Target: MPN domain-containing protein from Sphingomonas.

Target sequence: MFGGLDHGDKEAMGIAYLGSERMLLGLRHVAGRHDSVTVPVARIARDAILMEASAVLIAHNHPDGDTRPSAADLSLTRRLAQGLAALDVMLLDHLILGSGSVVSLREHGLL

Starting minibinder: SMSFRASVPSGKSDEGTPKLKRSFRRFRRLLSNLVISGPPGPGMSPDIRRRFNRIMRKAGRVSADDEEGVEEVLDELEDLLEDVRRRN

Structure prediction before any mutation:
């Protein structure tokens, strides 16, 4: 039996900090536990300021493969977009990765 | 006139050809995987960051109608993701 790559059984979130012309300034990785409510919006905002980012892109996976955003995903997205906008930082998108598919919250009008 | 990166939709995705729509989906999937799999912040190799930025600049210059150029960008992004995963 294959020693599993069960690392995909957990939610994980990546945060990309982007500068002018959307150049990547840095990446952060946040391990999810149960839902996205525990993501530290203040830390993302602080890192955006420290890196002088003008935009932030977030992405996370749903281990069950379903790309539909949860209520917690939507609440996080709204809170983060509002917090970053206060600092003149745009939340560029929130991407949800599932089994062979990806959903853009901006494309679907949810951001 | 619209570059591949700039034509990634911000809410309207129905206007592309089926091939272009597949390219957008592949781009988002590769980007999502790269962002989720990449090493945290300052630990990112400067070489990996420079490659990512070179690829993204190319995506910003390649016309969405240039099927070969779009495919090249996507292949380069996939190669980068493979390298990131090997190092992690």
């Amino acid at each position: 039996m294959f020693g599993g790559l069960d690392h995909g059984d957990k939610e994980a979130m990546g945060i990309a900090y982007l500068g002018s012309e959307r150049m990547l300034l840095g990446l952060r990785h946040v391990a999810g536990r149960h839902d996205s409510v525990t993501v530290p919006v203040a830390r993302i905002a602080r890192d955006a300021i420290l890196m002088e980012a003008s935009a932030v892109l977030i992405a996370h996976n749903h281990p069950d493969g379903d790309t539909r955003p949860s209520a917690a995903d939507l609440s996080l997205t709204r809170r983060l977009a509002q917090g970053l906008a206060a600092l003149d930082v745009m939340l560029l998108d929130h991407l949800i990765l599932g089994s062979g598919s990806v959903v853009s919250l901006r494309e679907h009008g949810l951001l | 006139s619209m570059s591949f990166r700039a034509s990634v939709p911000s809410g309207k995705s129905d206007e592309g050809t089926p091939k272009l729509k597949r390219s957008f989906r592949r781009f988002r999937r590769l980007l999502s995987n790269l962002v989720i799999s990449g090493p945290p912040g300052p630990g990112m190799s400067p070489d990996i960051r420079r490659r990512f930025n070179r690829i993204m600049r190319k995506a910003g210059r390649v016309s969405a109608d240039d099927e070969e150029g779009v495919e090249e960008v996507l292949d380069e992004l996939e190669d980068l993701l493979e390298d990131v995963r090997r190092r992690n």

All structures and binding outcomes here were computed, and none was measured.

## Candidate 1: S32A

Ser32, in the binder's second helix, lay against target Leu95 and Leu97. Per the model, binding after S32A moved upward from the starting design, and this candidate became the incumbent.

Ala32 kept the Leu95 contact, while binder Ser13 lost a hydrogen bond to target Glu107. Alanine probably helped by removing a hydroxyl from a hydrophobic patch and by favoring the helix.

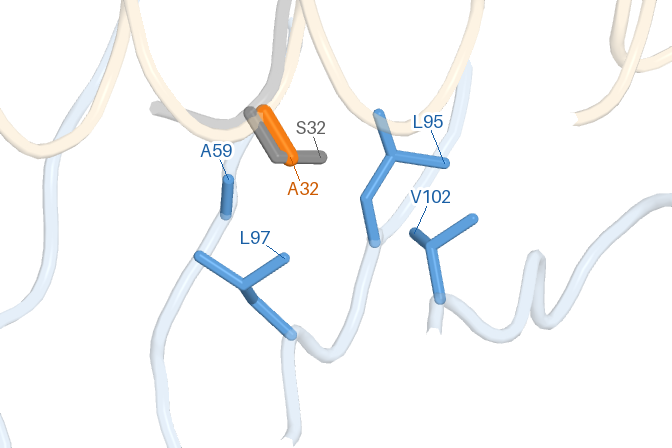
S32A beside target Ala59, Leu95, Leu97 and Val102, with the old side chain gray, the new one orange and target residues blue. Throughout, dashed lines are the polar contacts of just the one model drawn; the text counts only contacts that most of the models share.

## Candidate 2: G38M

Gly38, in the loop after the binder's second helix, made a backbone hydrogen bond to target His29. With G38M in place, the binder was predicted to outperform the incumbent by a wide margin, and the edit was carried forward.

Met38 preserved that bond and added packing against target Leu27. Binder Pro40 also met target Arg28, and binder Arg49 bonded to the backbone of target Leu24, though some second-helix contacts dropped away. The gain plausibly came from covering Leu27 and restraining a flexible loop.

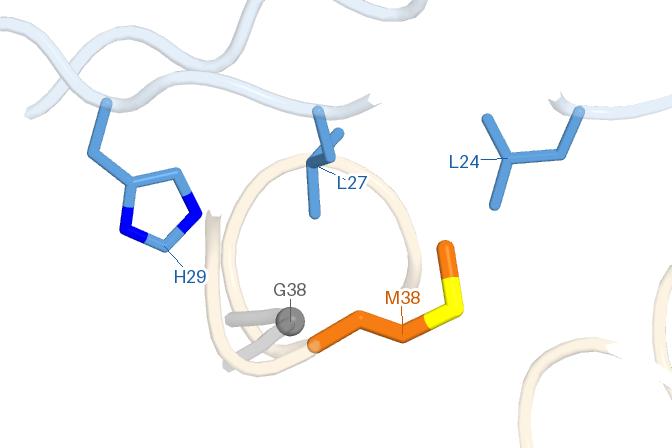
G38M with target Leu24, Leu27 and His29.

## Candidate 3: S37A

Ser37, at the end of the binder's second helix, only grazed target His29. Given S37A, the model expected essentially unaltered binding, so the incumbent stayed.

Ala37 made no consistent target contact. Unlike position 32, this site apparently offered no hydrophobic partner to reward the same substitution.

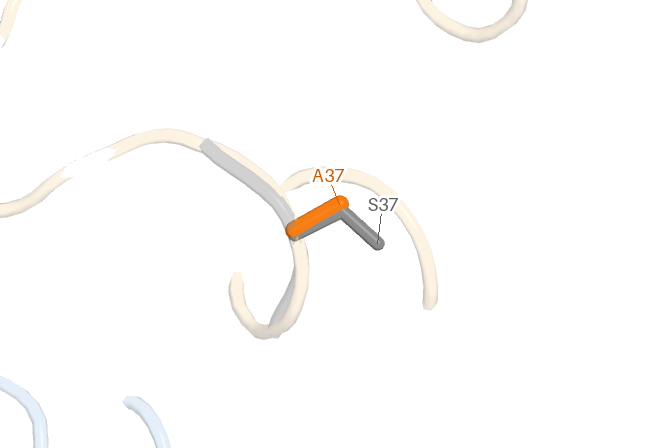
S37A, with no target residue near enough to draw.

## Candidate 4: M56Q

Met56, in the binder's third helix, brushed target Arg22. M56Q, when placed in the incumbent, left predicted binding about where it was and was set aside.

Gln56 made only glancing contact with target Glu21, Arg22 and Met23. Neither side chain seemed engaged enough for its polarity to matter.

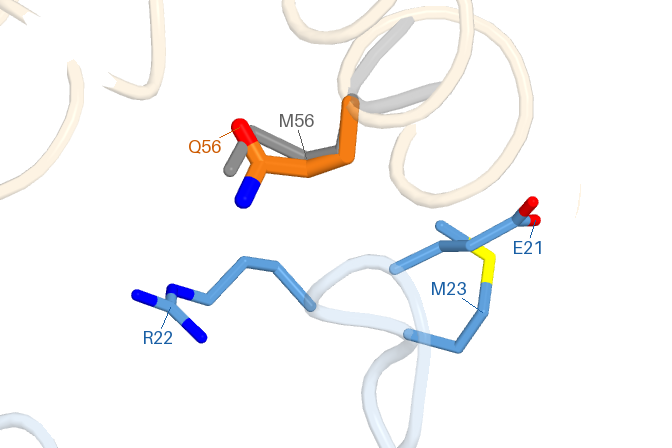
M56Q near target Glu21, Arg22 and Met23.

## Candidate 5: R29K

Arg29, in the binder's second helix, rested on target Val102. When R29K was introduced, modelled binding held steady, and the incumbent was retained.

Lys29 still touched Val102 and also reached target Gly100, hydrogen bonding to its backbone. Both residues offer a long aliphatic stem, and the added bond may have done little more than replace one to water.

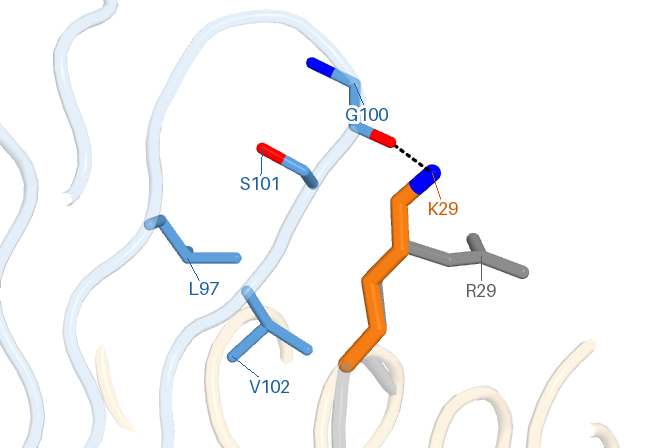
R29K with target Leu97, Gly100, Ser101 and Val102.

## Candidate 6: N53G

Asn53, in the binder's third helix, contacted target Met23 and hydrogen bonded to the backbone of target Leu24. The prediction classed N53G as affinity-reducing, and it was dropped.

Gly53 kept neither interaction. Binder Arg5 and Arg57 also lost contact with target Glu21 and Met23, respectively, although binder Met38 and Met56 gained some packing. Removing the side chain likely cost an anchor, and glycine may also have loosened the helix.

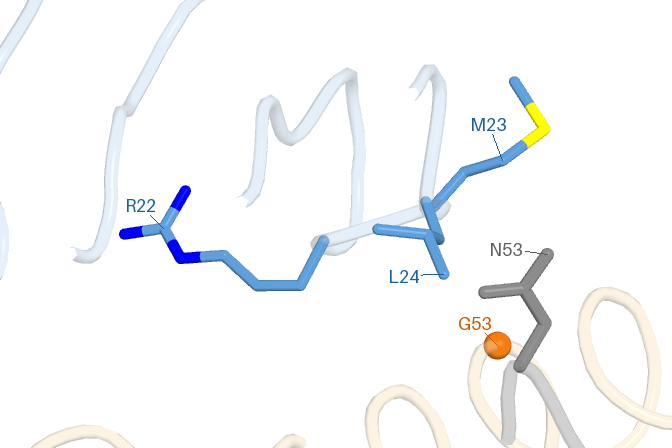
N53G beside target Arg22, Met23 and Leu24.

## Candidate 7: N53D

N53D put a carboxylate in place of the same binder asparagine, which met target Met23 and the Leu24 backbone. Computed binding moved neither up nor down relative to the incumbent, so asparagine remained.

Asp53 reproduced both the packing and the hydrogen bond. Together with the glycine result, this suggested that the position needed a side chain able to accept a bond from the target backbone, whether charged or neutral.

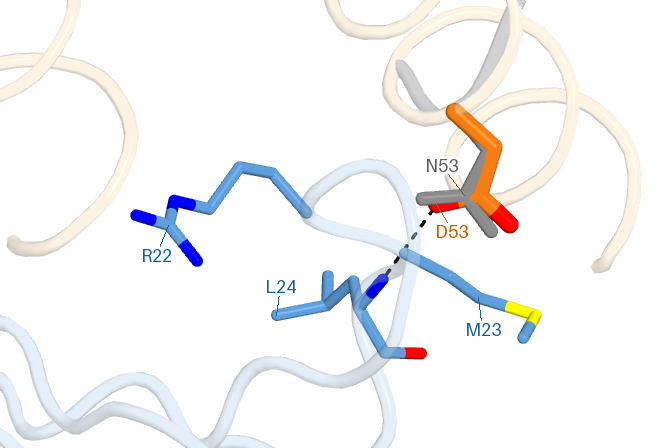
N53D beside target Arg22, Met23 and Leu24.

## Candidate 8: V35Y

Val35, in the binder's second helix, sat on target strand residues Gly14, Ala16 and Ala59, with its backbone bonded to target His29. With V35Y in place, the binder was predicted to fall far short of the incumbent, and the edit was rejected.

Tyr35 kept Ala16 and Ala59 and reached target Leu27 and Leu57, but lost Gly14 and the His29 bond. Binder Leu31 came off target Leu57, and binder Arg49 lost its bond to target Leu24. The large, polar-tipped ring probably prevented the helix from seating closely on the strands.

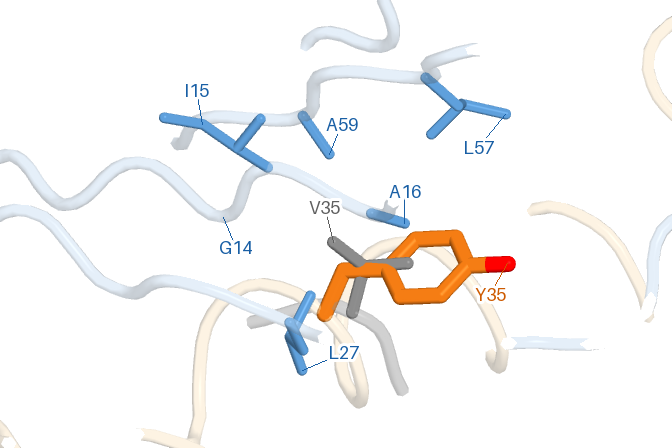
V35Y among target Gly14, Ile15, Ala16, Leu27, Leu57 and Ala59.

## Candidate 9: V35I

V35I added a carbon to the binder valine lying over target Gly14, Ala16 and Ala59. The model expected binding to be much the same, and the incumbent stood.

Ile35 retained those contacts and the backbone bond to target His29, and extended to target Leu57. Binder Leu31 again lost Leu57, so that loss alone was unlikely to explain the tyrosine result. The site appeared to accommodate a compact, branched aliphatic residue.

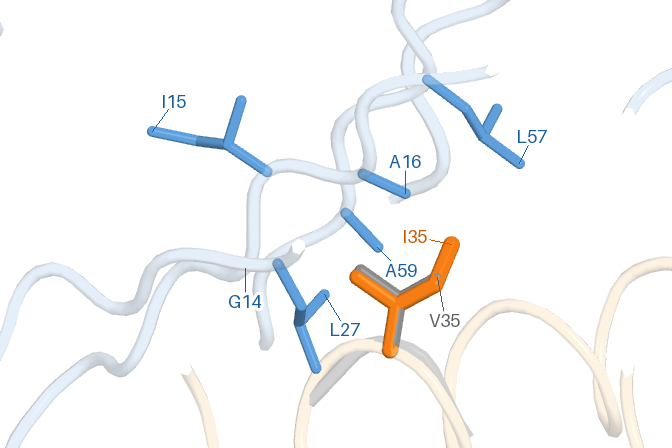
V35I among target Gly14, Ile15, Ala16, Leu27, Leu57 and Ala59.

## Candidate 10: P9E

Pro9, in the binder's first helix, had only marginal contact with target Leu92 and Arg106. P9E shifted predicted binding favorably, making this candidate the incumbent.

Glu9 formed a salt bridge with target Arg22 and settled against Leu92. Added contacts elsewhere included binder Met56 with target Arg22 and binder Arg57 with target Glu21. Charge pairing was a likely cause, though removing proline from a helix could also have contributed.

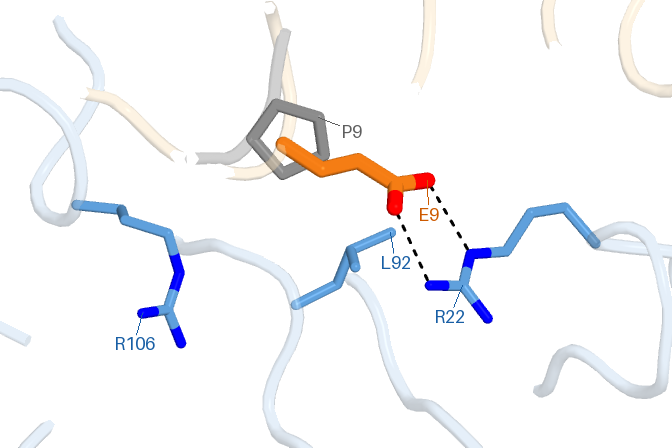
P9E with target Arg22, Leu92 and Arg106.

## Candidate 11: R49I

Arg49, in the binder's third helix, leaned on target Leu24. When R49I entered the incumbent, computed binding held steady, and the edit was not kept.

Ile49 scarcely reached Leu24, and binder Arg61 lost its salt bridge to target Glu21. Binder Met44 and Phe52 also covered Leu24, which may have made the arginine dispensable.

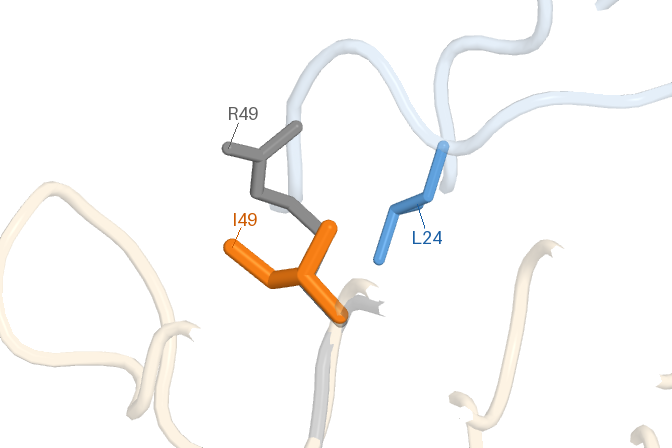
R49I next to target Leu24.

## Candidate 12: N33D

Asn33, in the binder's second helix, lay against target Leu97. N33D was predicted to be affinity-neutral, leaving the incumbent unchanged.

Asp33 made the same contact. The two residues are similar in shape, which seemed to matter more here than charge.

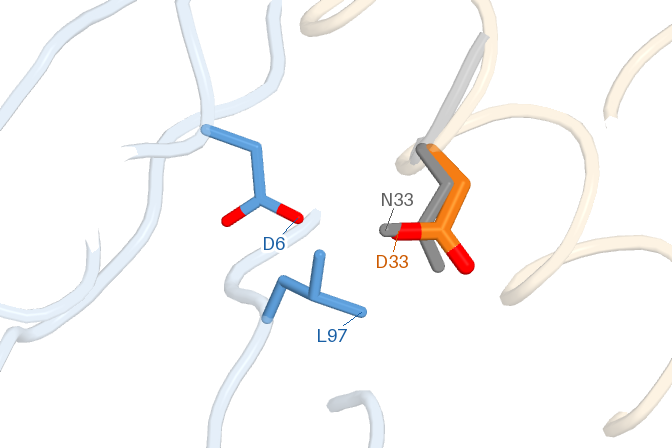
N33D with target Asp6 and Leu97.

## Candidate 13: P40L

Binder loop residue Pro40 touched target Arg28 and His29. Per the model, P40L moved binding neither up nor down, and proline stayed.

Leu40 held both contacts and added target Leu27, but binder Met44 lost target Leu24 and Leu27. The loop may simply have traded one hydrophobic interaction for another.

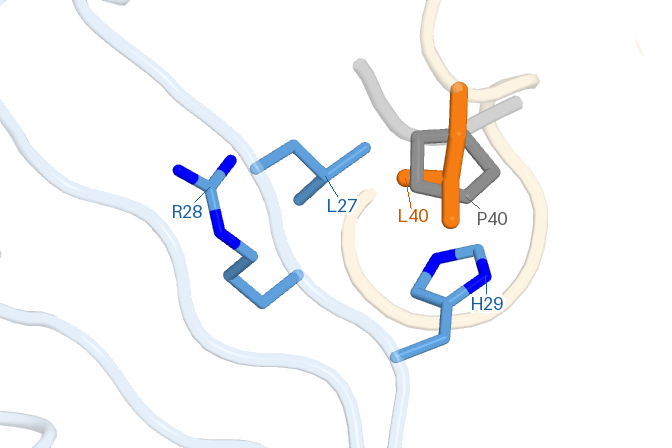
P40L beside target Leu27, Arg28 and His29.

## Candidate 14: R61H

Arg61, in the binder's third helix, formed a salt bridge with target Glu21. With R61H in place, the binder matched the incumbent in the prediction and did not replace it.

His61 hydrogen bonded to Glu21, while binder Arg57 also lost its salt bridge to that residue. Ion pairs at this target loop apparently added little, perhaps because solvent screened them.

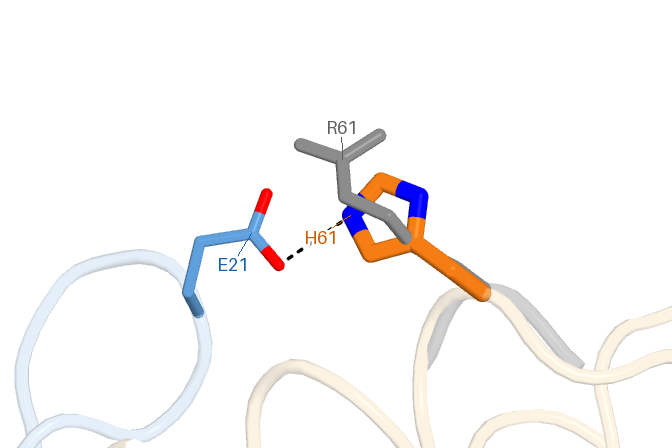
R61H next to target Glu21.

## Candidate 15: M44Q

Binder loop residue Met44 spanned target Leu24 and Leu27. Given M44Q, the model expected little change in binding, and the incumbent was kept.

Gln44 only skimmed those leucines, and the bridge from binder Arg61 to target Glu21 disappeared. The contacts did not explain why these losses were tolerated.

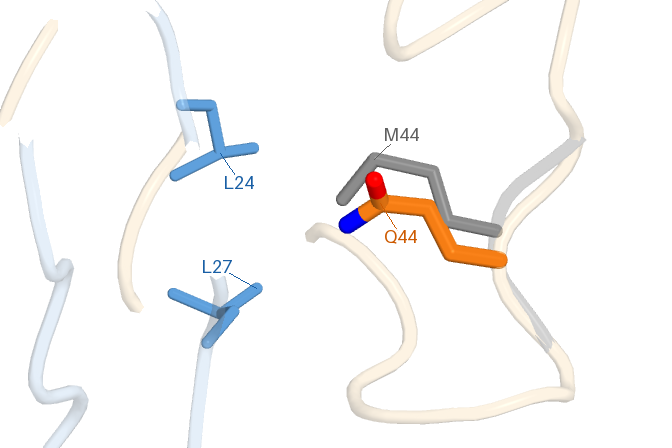
M44Q with target Leu24 and Leu27.

## Candidate 16: R28K

The binder's Arg28, in its second helix, lay across target Leu95, Val102 and Ser104 and formed a salt bridge with target Glu107. R28K left predicted binding about where it was and was not adopted.

Lys28 retained only the Leu95 packing and the Glu107 bridge. A positive charge on a long stem may have been sufficient, although no uncharged residue was tested.

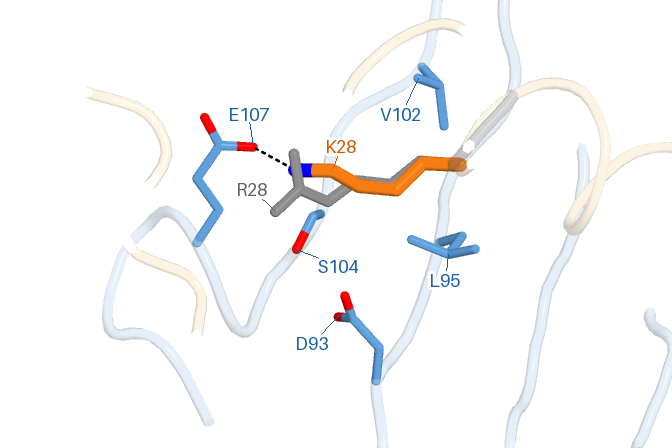
R28K among target Asp93, Leu95, Val102, Ser104 and Glu107.

## Best design

The best design overall was candidate 10, which combined S32A, G38M and P9E. Its predicted binding was far better than that of the start, and its interface was modelled with confidence.

Final sequence: SMSFRASVESGKSDEGTPKLKRSFRRFRRLLANLVISMPPGPGMSPDIRRRFNRIMRKAGRVSADDEEGVEEVLDELEDLLEDVRRRN

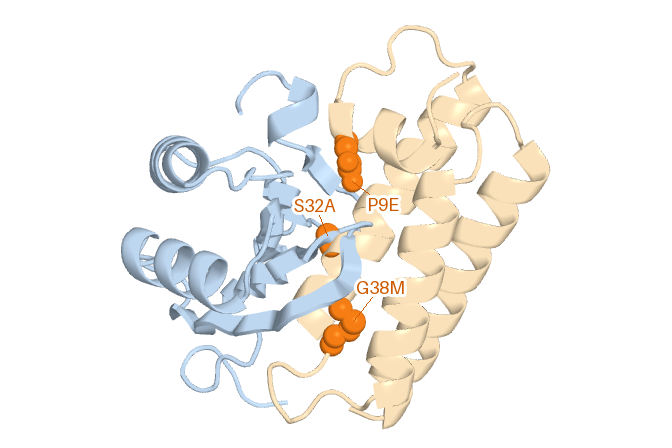
The final complex, with the target pale blue, the binder pale orange and side chains that differ from the start as orange spheres.

## What the predictions favored

The predictions favored a helix seated closely on the target's hydrophobic strands. That meant alanine at binder position 32, facing target Leu95 and Leu97, and valine or isoleucine at 35, over target Gly14, Ala16 and Ala59. Binder Leu31 and Ile36 extended this surface but were never varied.

Around that core, the model preferred methionine at binder position 38 to cover target Leu27, glutamate at 9 to pair with target Arg22, and asparagine or aspartate at 53 to bond with the backbone of target Leu24. Arginine or lysine served equally at binder positions 28 and 29. Positions 33, 37, 40, 44, 49, 56 and 61 of the binder each tolerated the one substitution tried, without a predicted gain.

The changes to avoid in the binder were a bulky ring such as tyrosine at 35 and loss of the side chain at 53. Both coincided with the loss of a hydrogen bond involving backbone, whereas several peripheral contacts and the salt bridges to target Glu21 were lost at no evident cost to predicted binding.